The starting design is a 68-residue minibinder that rests one helix and the loop after it against GreA, a bacterial transcription elongation factor, here from the Parcubacteria group.

Target sequence: MKNRREMFISKEKFEELKRELSRLETEGRREIAERLREAKELGDLSENSEYQEARNEQAWLEQKIGRLTEVVRQAEIIKKPAEGSAVINVGAEVTVRKDGTETTYTIVGSDEANPSAGRISNESPLGKLLIGRSAGNEVVLKTPKGEMRYTIVTVK

Starting binder: GYEEDKKIAEKGFKKFIKEYRKENPKFSKKAERELKKAVSQYPPPKTEEKQEFLVLEVMILTGIGFPQ

Modelled complex:
Amino acid sequence: MKNRREMFISKEKFEELKRELSRLETEGRREIAERLREAKELGDLSENSEYQEARNEQAWLEQKIGRLTEVVRQAEIIKKPAEGSAVINVGAEVTVRKDGTETTYTIVGSDEANPSAGRISNESPLGKLLIGRSAGNEVVLKTPKGEMRYTIVTVK
Amino acid sequence: GYEEDKKIAEKGFKKFIKEYRKENPKFSKKAERELKKAVSQYPPPKTEEKQEFLVLEVMILTGIGFPQ
């Protein structure tokens, strides 16, 4: 069974990842750009092994930056409601009641959304409305057909 | 049967879109196609009215065509 514990990290580790990401985006990119510039000064780029190595490292660096950016983004969203209350954030499993009917959704990032399977984006109209709320709250969504009222029953 | 349910759903979808465009004239044909695709992931309801509610629900869950 899989759970999302790998998306919950300590405050100390989260700050470490942010510092590493910042370092890669600034110092890392600057260092690679300098290597590429220096390699170009050596002449024929098609056969320059130093240039090829720098290009390969640049590709690796950008992939690492992309991965760390997503990890930091996901962790930041989850970490913010940390006071032990069941406040809705990305990763939460939320049961709502509307018109006497209970429905359970998992709040996810837009790339992971599959509404017919119960996974709604934190950027969808309902997802946005639920973020930051807790069980017992009532929320109102204004729609083209009128207002829809949801009661948050449980948050896990 | 099943073919009748699909015809009812198609009518309900078209009715929803016609009414929606009265208030939202910039609702694109691209958004309409994406919304139809998303709605098709659900079993067709038995009435046009239920299909209209389903279309609205899918807009709410996806954001496709939802007014700002």

On the binder's third helix, L56 lies against target K145 and M148, and E52 forms a salt bridge with K145. Binder I60 contacts target L141, T143 and M148 and makes a backbone hydrogen bond with L126. Binder L61 meets target Y105, P115 and I120, while T62 touches P115. In the following loop, F66 covers target P125, L141 and T143, and P67 meets P144. From the first helix, F16 and Y20 reach target K145 and P144 respectively, and loop residue Y42 rests on target S116.

All structures and binding changes here are computed predictions, not experimental observations. Each mutant is compared with the parent sequence, meaning the best design so far.

Is L56->W/T62->M likely to strengthen binding?

Prediction: No, it probably weakens it greatly. In the parent sequence, L56 fits against target K145 and M148, and T62 against P115. The mutant has no reliable bound arrangement. Both swaps add bulk to the contact helix, so crowding is plausible, though either could be responsible.

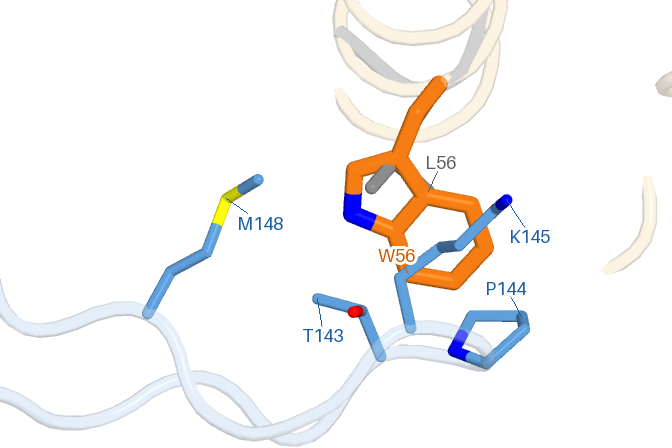
L56->W near target K145 and M148, overlaid on the parent's pose, with the old side chain gray, the new one orange and target residues blue. Each close-up shows one of several predicted models, with close polar atoms joined by dashes; the text counts only contacts that most of the models share.

Could you say whether F16->S/F53->K is expected to be favourable for binding?

Prediction: Yes, favourable. Serine gives up F16's contact with target K145, and position 53, on the third helix, has no lasting target contact before or after. Binder Y20 now also lies against K145, whose salt bridge passes from E52 to E19. Removing the phenyl ring may let these neighbours settle around the lysine, but the swaps cannot be credited separately. Both enter the parent sequence.

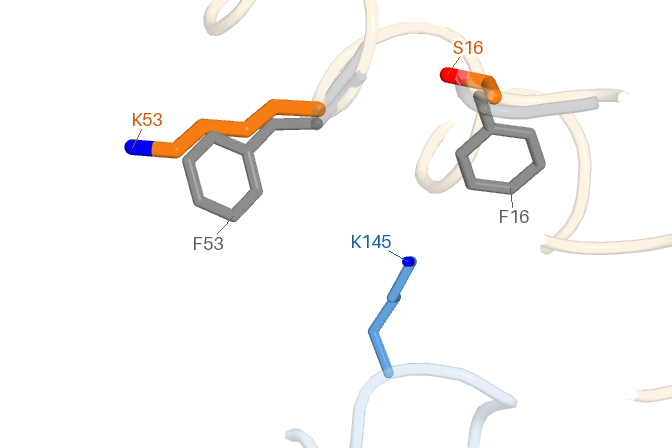
F16->S/F53->K, with target K145.

Does Y20->W/T62->N make the binder stick better in the model?

Prediction: No, it makes binding much worse. Y20's contacts with target P144 and K145, and T62's with P115, give way to an uncertain placement of the binder. Tryptophan may be too large, or asparagine too polar for a proline surface.

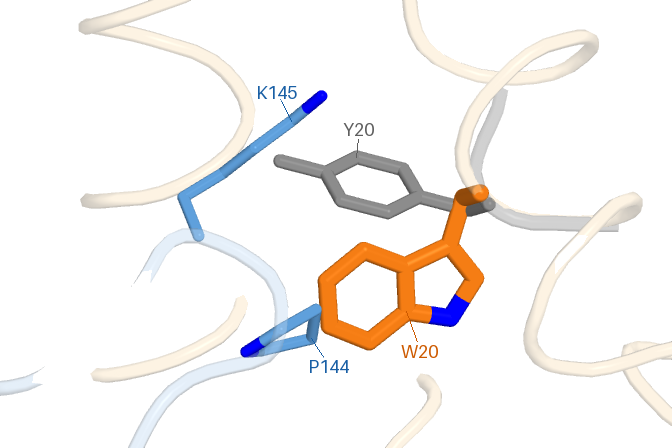
Y20->W near target P144 and K145, overlaid on the parent's pose.

Is the Y20->S/L61->V mutant expected to keep, gain or lose binding?

Prediction: Likely to lose binding. Serine no longer reaches target P144 or K145, although binder E23 moves against P144. Valine keeps target Y105 and I120 and gains a backbone hydrogen bond to S124, but loses P115. The new contacts apparently cannot repay the surface uncovered by two shorter side chains.

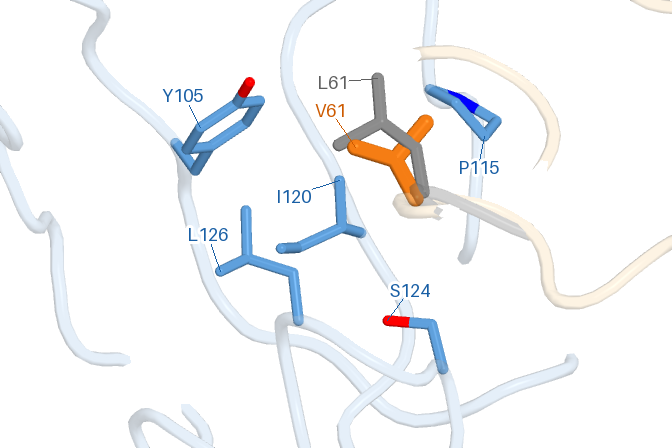
L61->V among target Y105, P115, I120 and S124.

Should I expect E19->K/L61->F to leave binding intact, or change it?

Prediction: Change it, much for the worse. No dependable pose emerges. Lysine puts a positive charge where binder E19 paired with target K145, inviting repulsion. Phenylalanine may also be too broad for leucine's place among target Y105, P115 and I120.

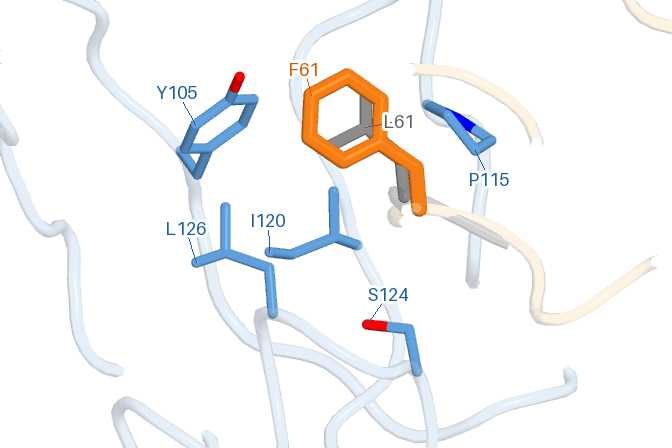
L61->F near target Y105, P115 and I120, overlaid on the parent's pose.

Does the model suggest that E23->Q/F66->L favours or disfavours binding?

Prediction: It strongly disfavours binding. Position 23, on the first helix, only grazes target P144 either way. L66 keeps target P125 but trades L141 and T143 for P144. Binder I60 loses its backbone bond to target L126, and T62 leaves P115. Binder Y42 gains a hydrogen bond to P115's backbone, and E52 replaces E19 at target K145. The wide rearrangement suggests that F66's ring helps seat the neighbouring helix.

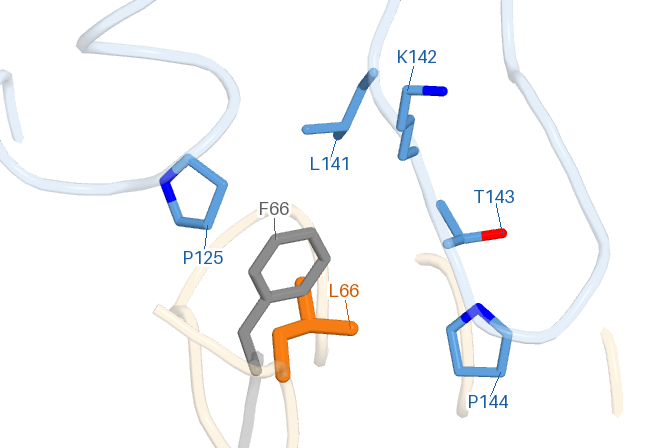
F66->L beside target P125, L141, T143 and P144.

Is E57->D/I60->V likely to strengthen binding?

Prediction: No, it probably weakens it. On the third helix, E57 only brushes target Y105, whereas D57 forms a salt bridge with target K98. V60 keeps the backbone bond and the L141 and M148 contacts and adds packing on L126, but surrenders T143, which binder L56 picks up. Binder Y20 also leaves target K145. Valine, one carbon smaller, may fill this hydrophobic site less well.

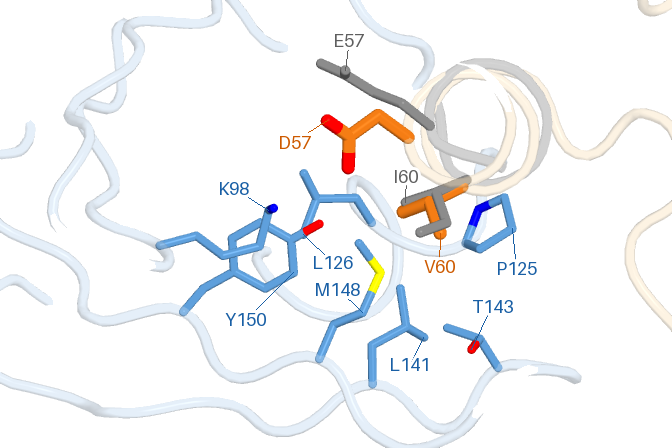
I60->V/E57->D, with target K98, L126, L141, T143 and M148.

Would I60->M/L61->H be predicted to be a favourable change?

Prediction: No, highly unfavourable. I60 and L61 normally span the target's greasy patch from L141 and M148 to Y105 and I120, and the mutant finds no convincing position. Flexible methionine may lack isoleucine's fit, while histidine brings polar atoms to a largely nonpolar site.

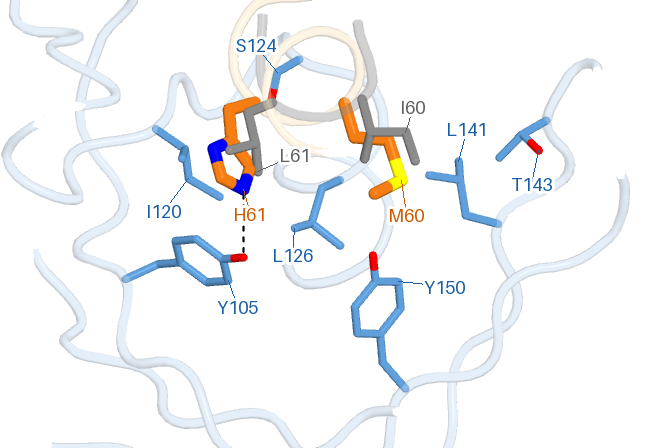
I60->M/L61->H near target Y105, I120, L126 and L141.

Does N24->L/Y42->F make the binder stick better in the model?

Prediction: Yes, it improves binding. In the loop after the first helix, N24 has no persistent contact, but leucine reaches target P144. F42 gives up the hydrogen bond that tyrosine makes to target S116's backbone in the parent, yet packs against both S116 and P115. Binder E19's salt bridge with target K145 disappears. Each swap lays nonpolar surface on a proline ring, a plausible source of the gain, and both join the parent sequence.

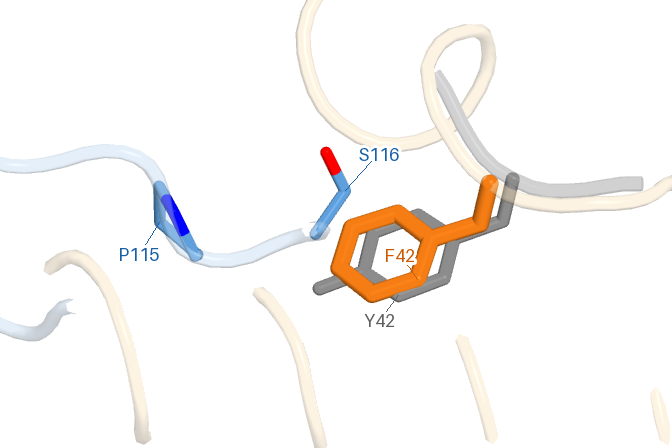
Y42->F beside target P115 and S116.

Is the L24->Y/T62->Y mutant expected to keep, gain or lose binding?

Prediction: Likely to lose much of its binding. L24 and T62 touch target P144 and P115 respectively, but with two tyrosines the binder cannot be placed with confidence. Aromatic rings often suit prolines, so a shortage of room may be the trouble.

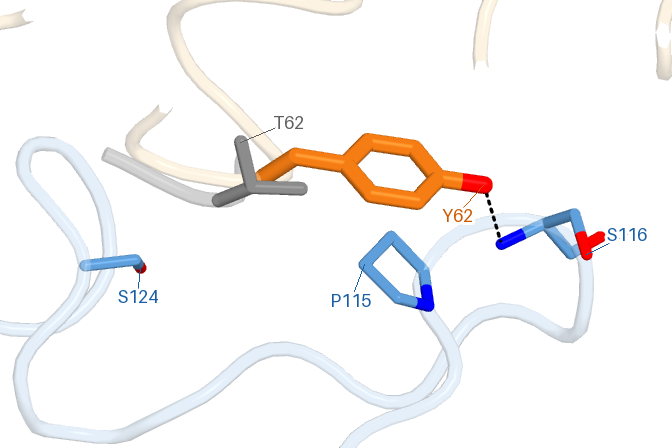
T62->Y near target P115, S116 and S124.

Should I expect F42->R/F66->Y to leave binding intact, or change it?

Prediction: Change it, for the worse. Arginine loses target P115 and only skims S116. Y66 keeps target P125, adds P144 and hydrogen-bonds to K142's backbone, but leaves L141 and T143. Both swaps make a nonpolar contact residue more polar, and the new bond seems insufficient compensation.

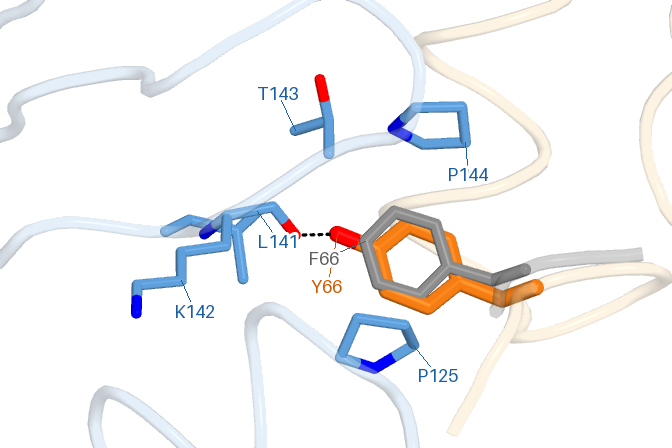
F66->Y among target P125, L141, K142, T143 and P144.

Does the model suggest that Y20->M/F66->M favours or disfavours binding?

Prediction: It strongly disfavours binding. M20 holds target P144 but not K145, and M66 retains only P125. Binder P67 also leaves P144, while E57 gains a hydrogen bond to target Y105 and I60 packs on L126. Methionine is hydrophobic, but apparently cannot reproduce the broad faces of these rings.

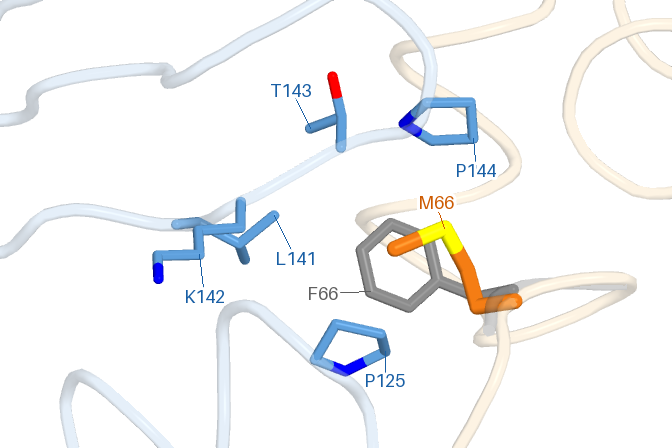
F66->M near target P125, L141 and T143.

Is L61->I/F66->L likely to strengthen binding?

Prediction: No, it probably weakens it. I61 preserves leucine's contacts and adds a backbone hydrogen bond to target S124. L66, however, exchanges target P125, L141 and T143 for P144, which binder P67 releases. Binder E19 and E57 gain polar links to target K145 and Y105 respectively. The lost packing points toward position 66, without clearing isoleucine.

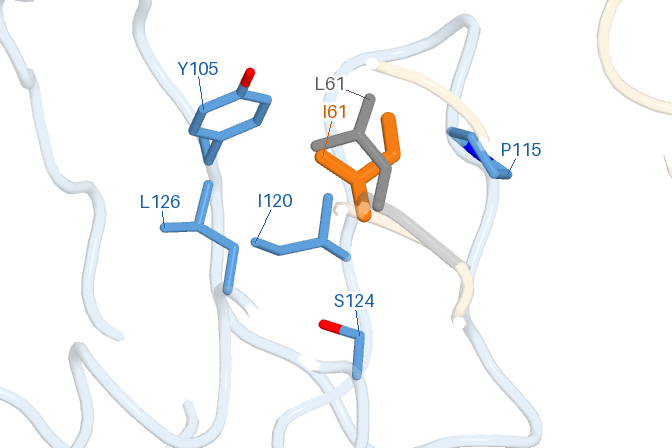
L61->I among target Y105, P115, I120 and S124.

Could you say whether Y20->D/I60->N is expected to be favourable for binding?

Prediction: No, very unfavourable. The binder's position becomes uncertain. Aspartate removes the ring lying on target P144 and K145, and asparagine places an amide where I60 meets L141, T143 and M148. Burying that amide without hydrogen-bond partners would be costly.

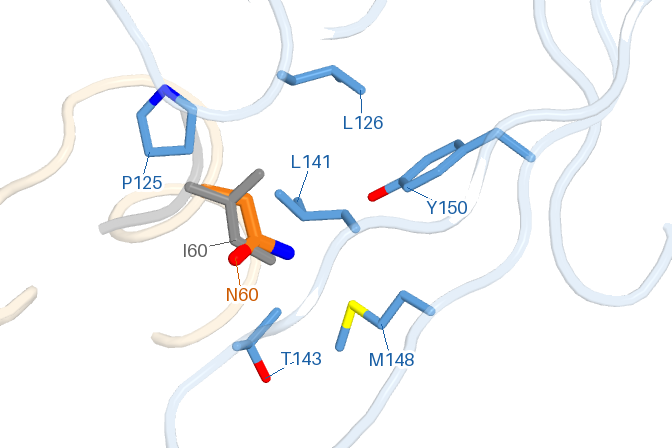
I60->N near target L126, L141, T143 and M148.

Does L24->Y/P67->I make the binder stick better in the model?

Prediction: No, it makes binding much worse. Y24 still rests on target P144, but I67 has only a glancing contact there, and binder Y20 loses target K145. These modest changes do not fully explain the size of the drop. Proline's rigidity may help shape the loop carrying F66.

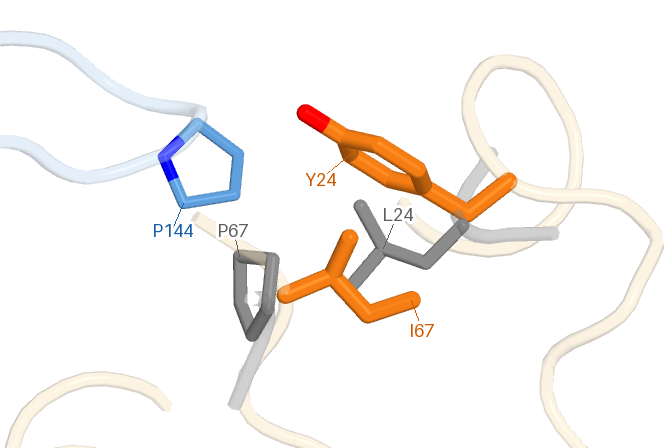
L24->Y/P67->I beside target P144.

Is the L24->N/E49->D mutant expected to keep, gain or lose binding?

Prediction: Likely to lose binding. Restoring asparagine removes the contact with target P144, while position 49, on the third helix, makes no sustained contact in either form. Binder Y20 leaves target K145 as E52 regains its salt bridge. This supports a role for L24, although the second swap prevents a clean attribution.

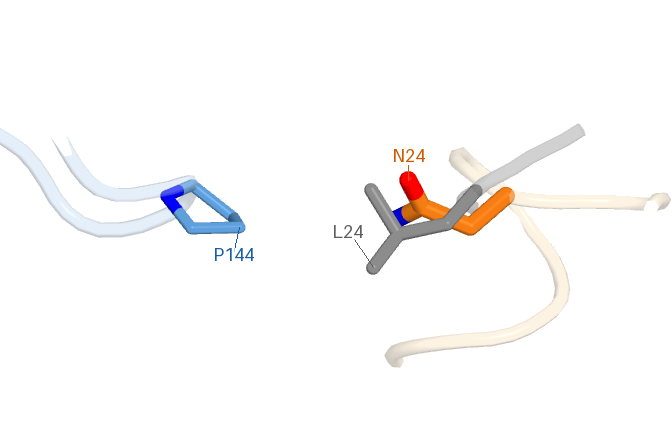
L24->N near target P144.

The best design overall carries F16->S/N24->L/Y42->F/F53->K. It is predicted to bind far better than the start, with a confidently modelled interface.

Final binder: GYEEDKKIAEKGFKKSIKEYRKELPKFSKKAERELKKAVSQFPPPKTEEKQEKLVLEVMILTGIGFPQ

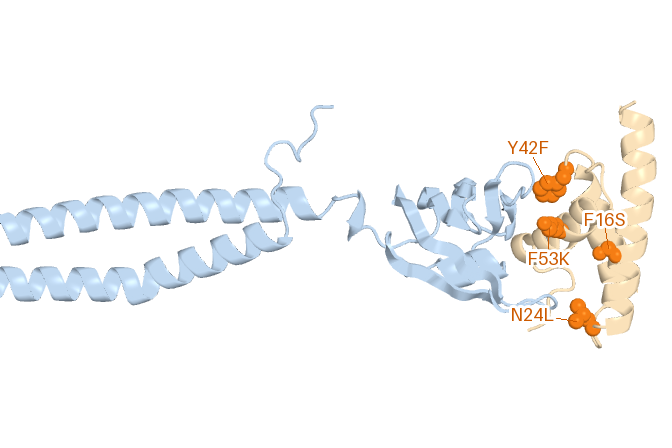
The final complex, with the target pale blue, the binder pale orange and side chains that differ from the start as orange spheres.

For this target, the predictions favour closely fitted nonpolar contacts, though paired swaps make each individual preference an inference. At the centre, they favour binder I60 against target L141, T143 and M148, with its backbone bond to L126, and binder L61 against Y105, P115 and I120. Alongside, they favour leucine at 56, a compact threonine at 62 and phenylalanine at 66, where every replacement loses target L141 and T143. Around the edges, they favour binder Y20, L24 and P67 on target P144, and binder F42 on P115 and S116.

The predictions argue against extra bulk at 56, 61 or 62, polar side chains at 60 or 61, and replacing the rings at 20, 66 or 67. They also discourage trading packing for a hydrogen bond or salt bridge: such links appear in several mutants predicted to bind less well, and the best design has no salt bridge to target K145.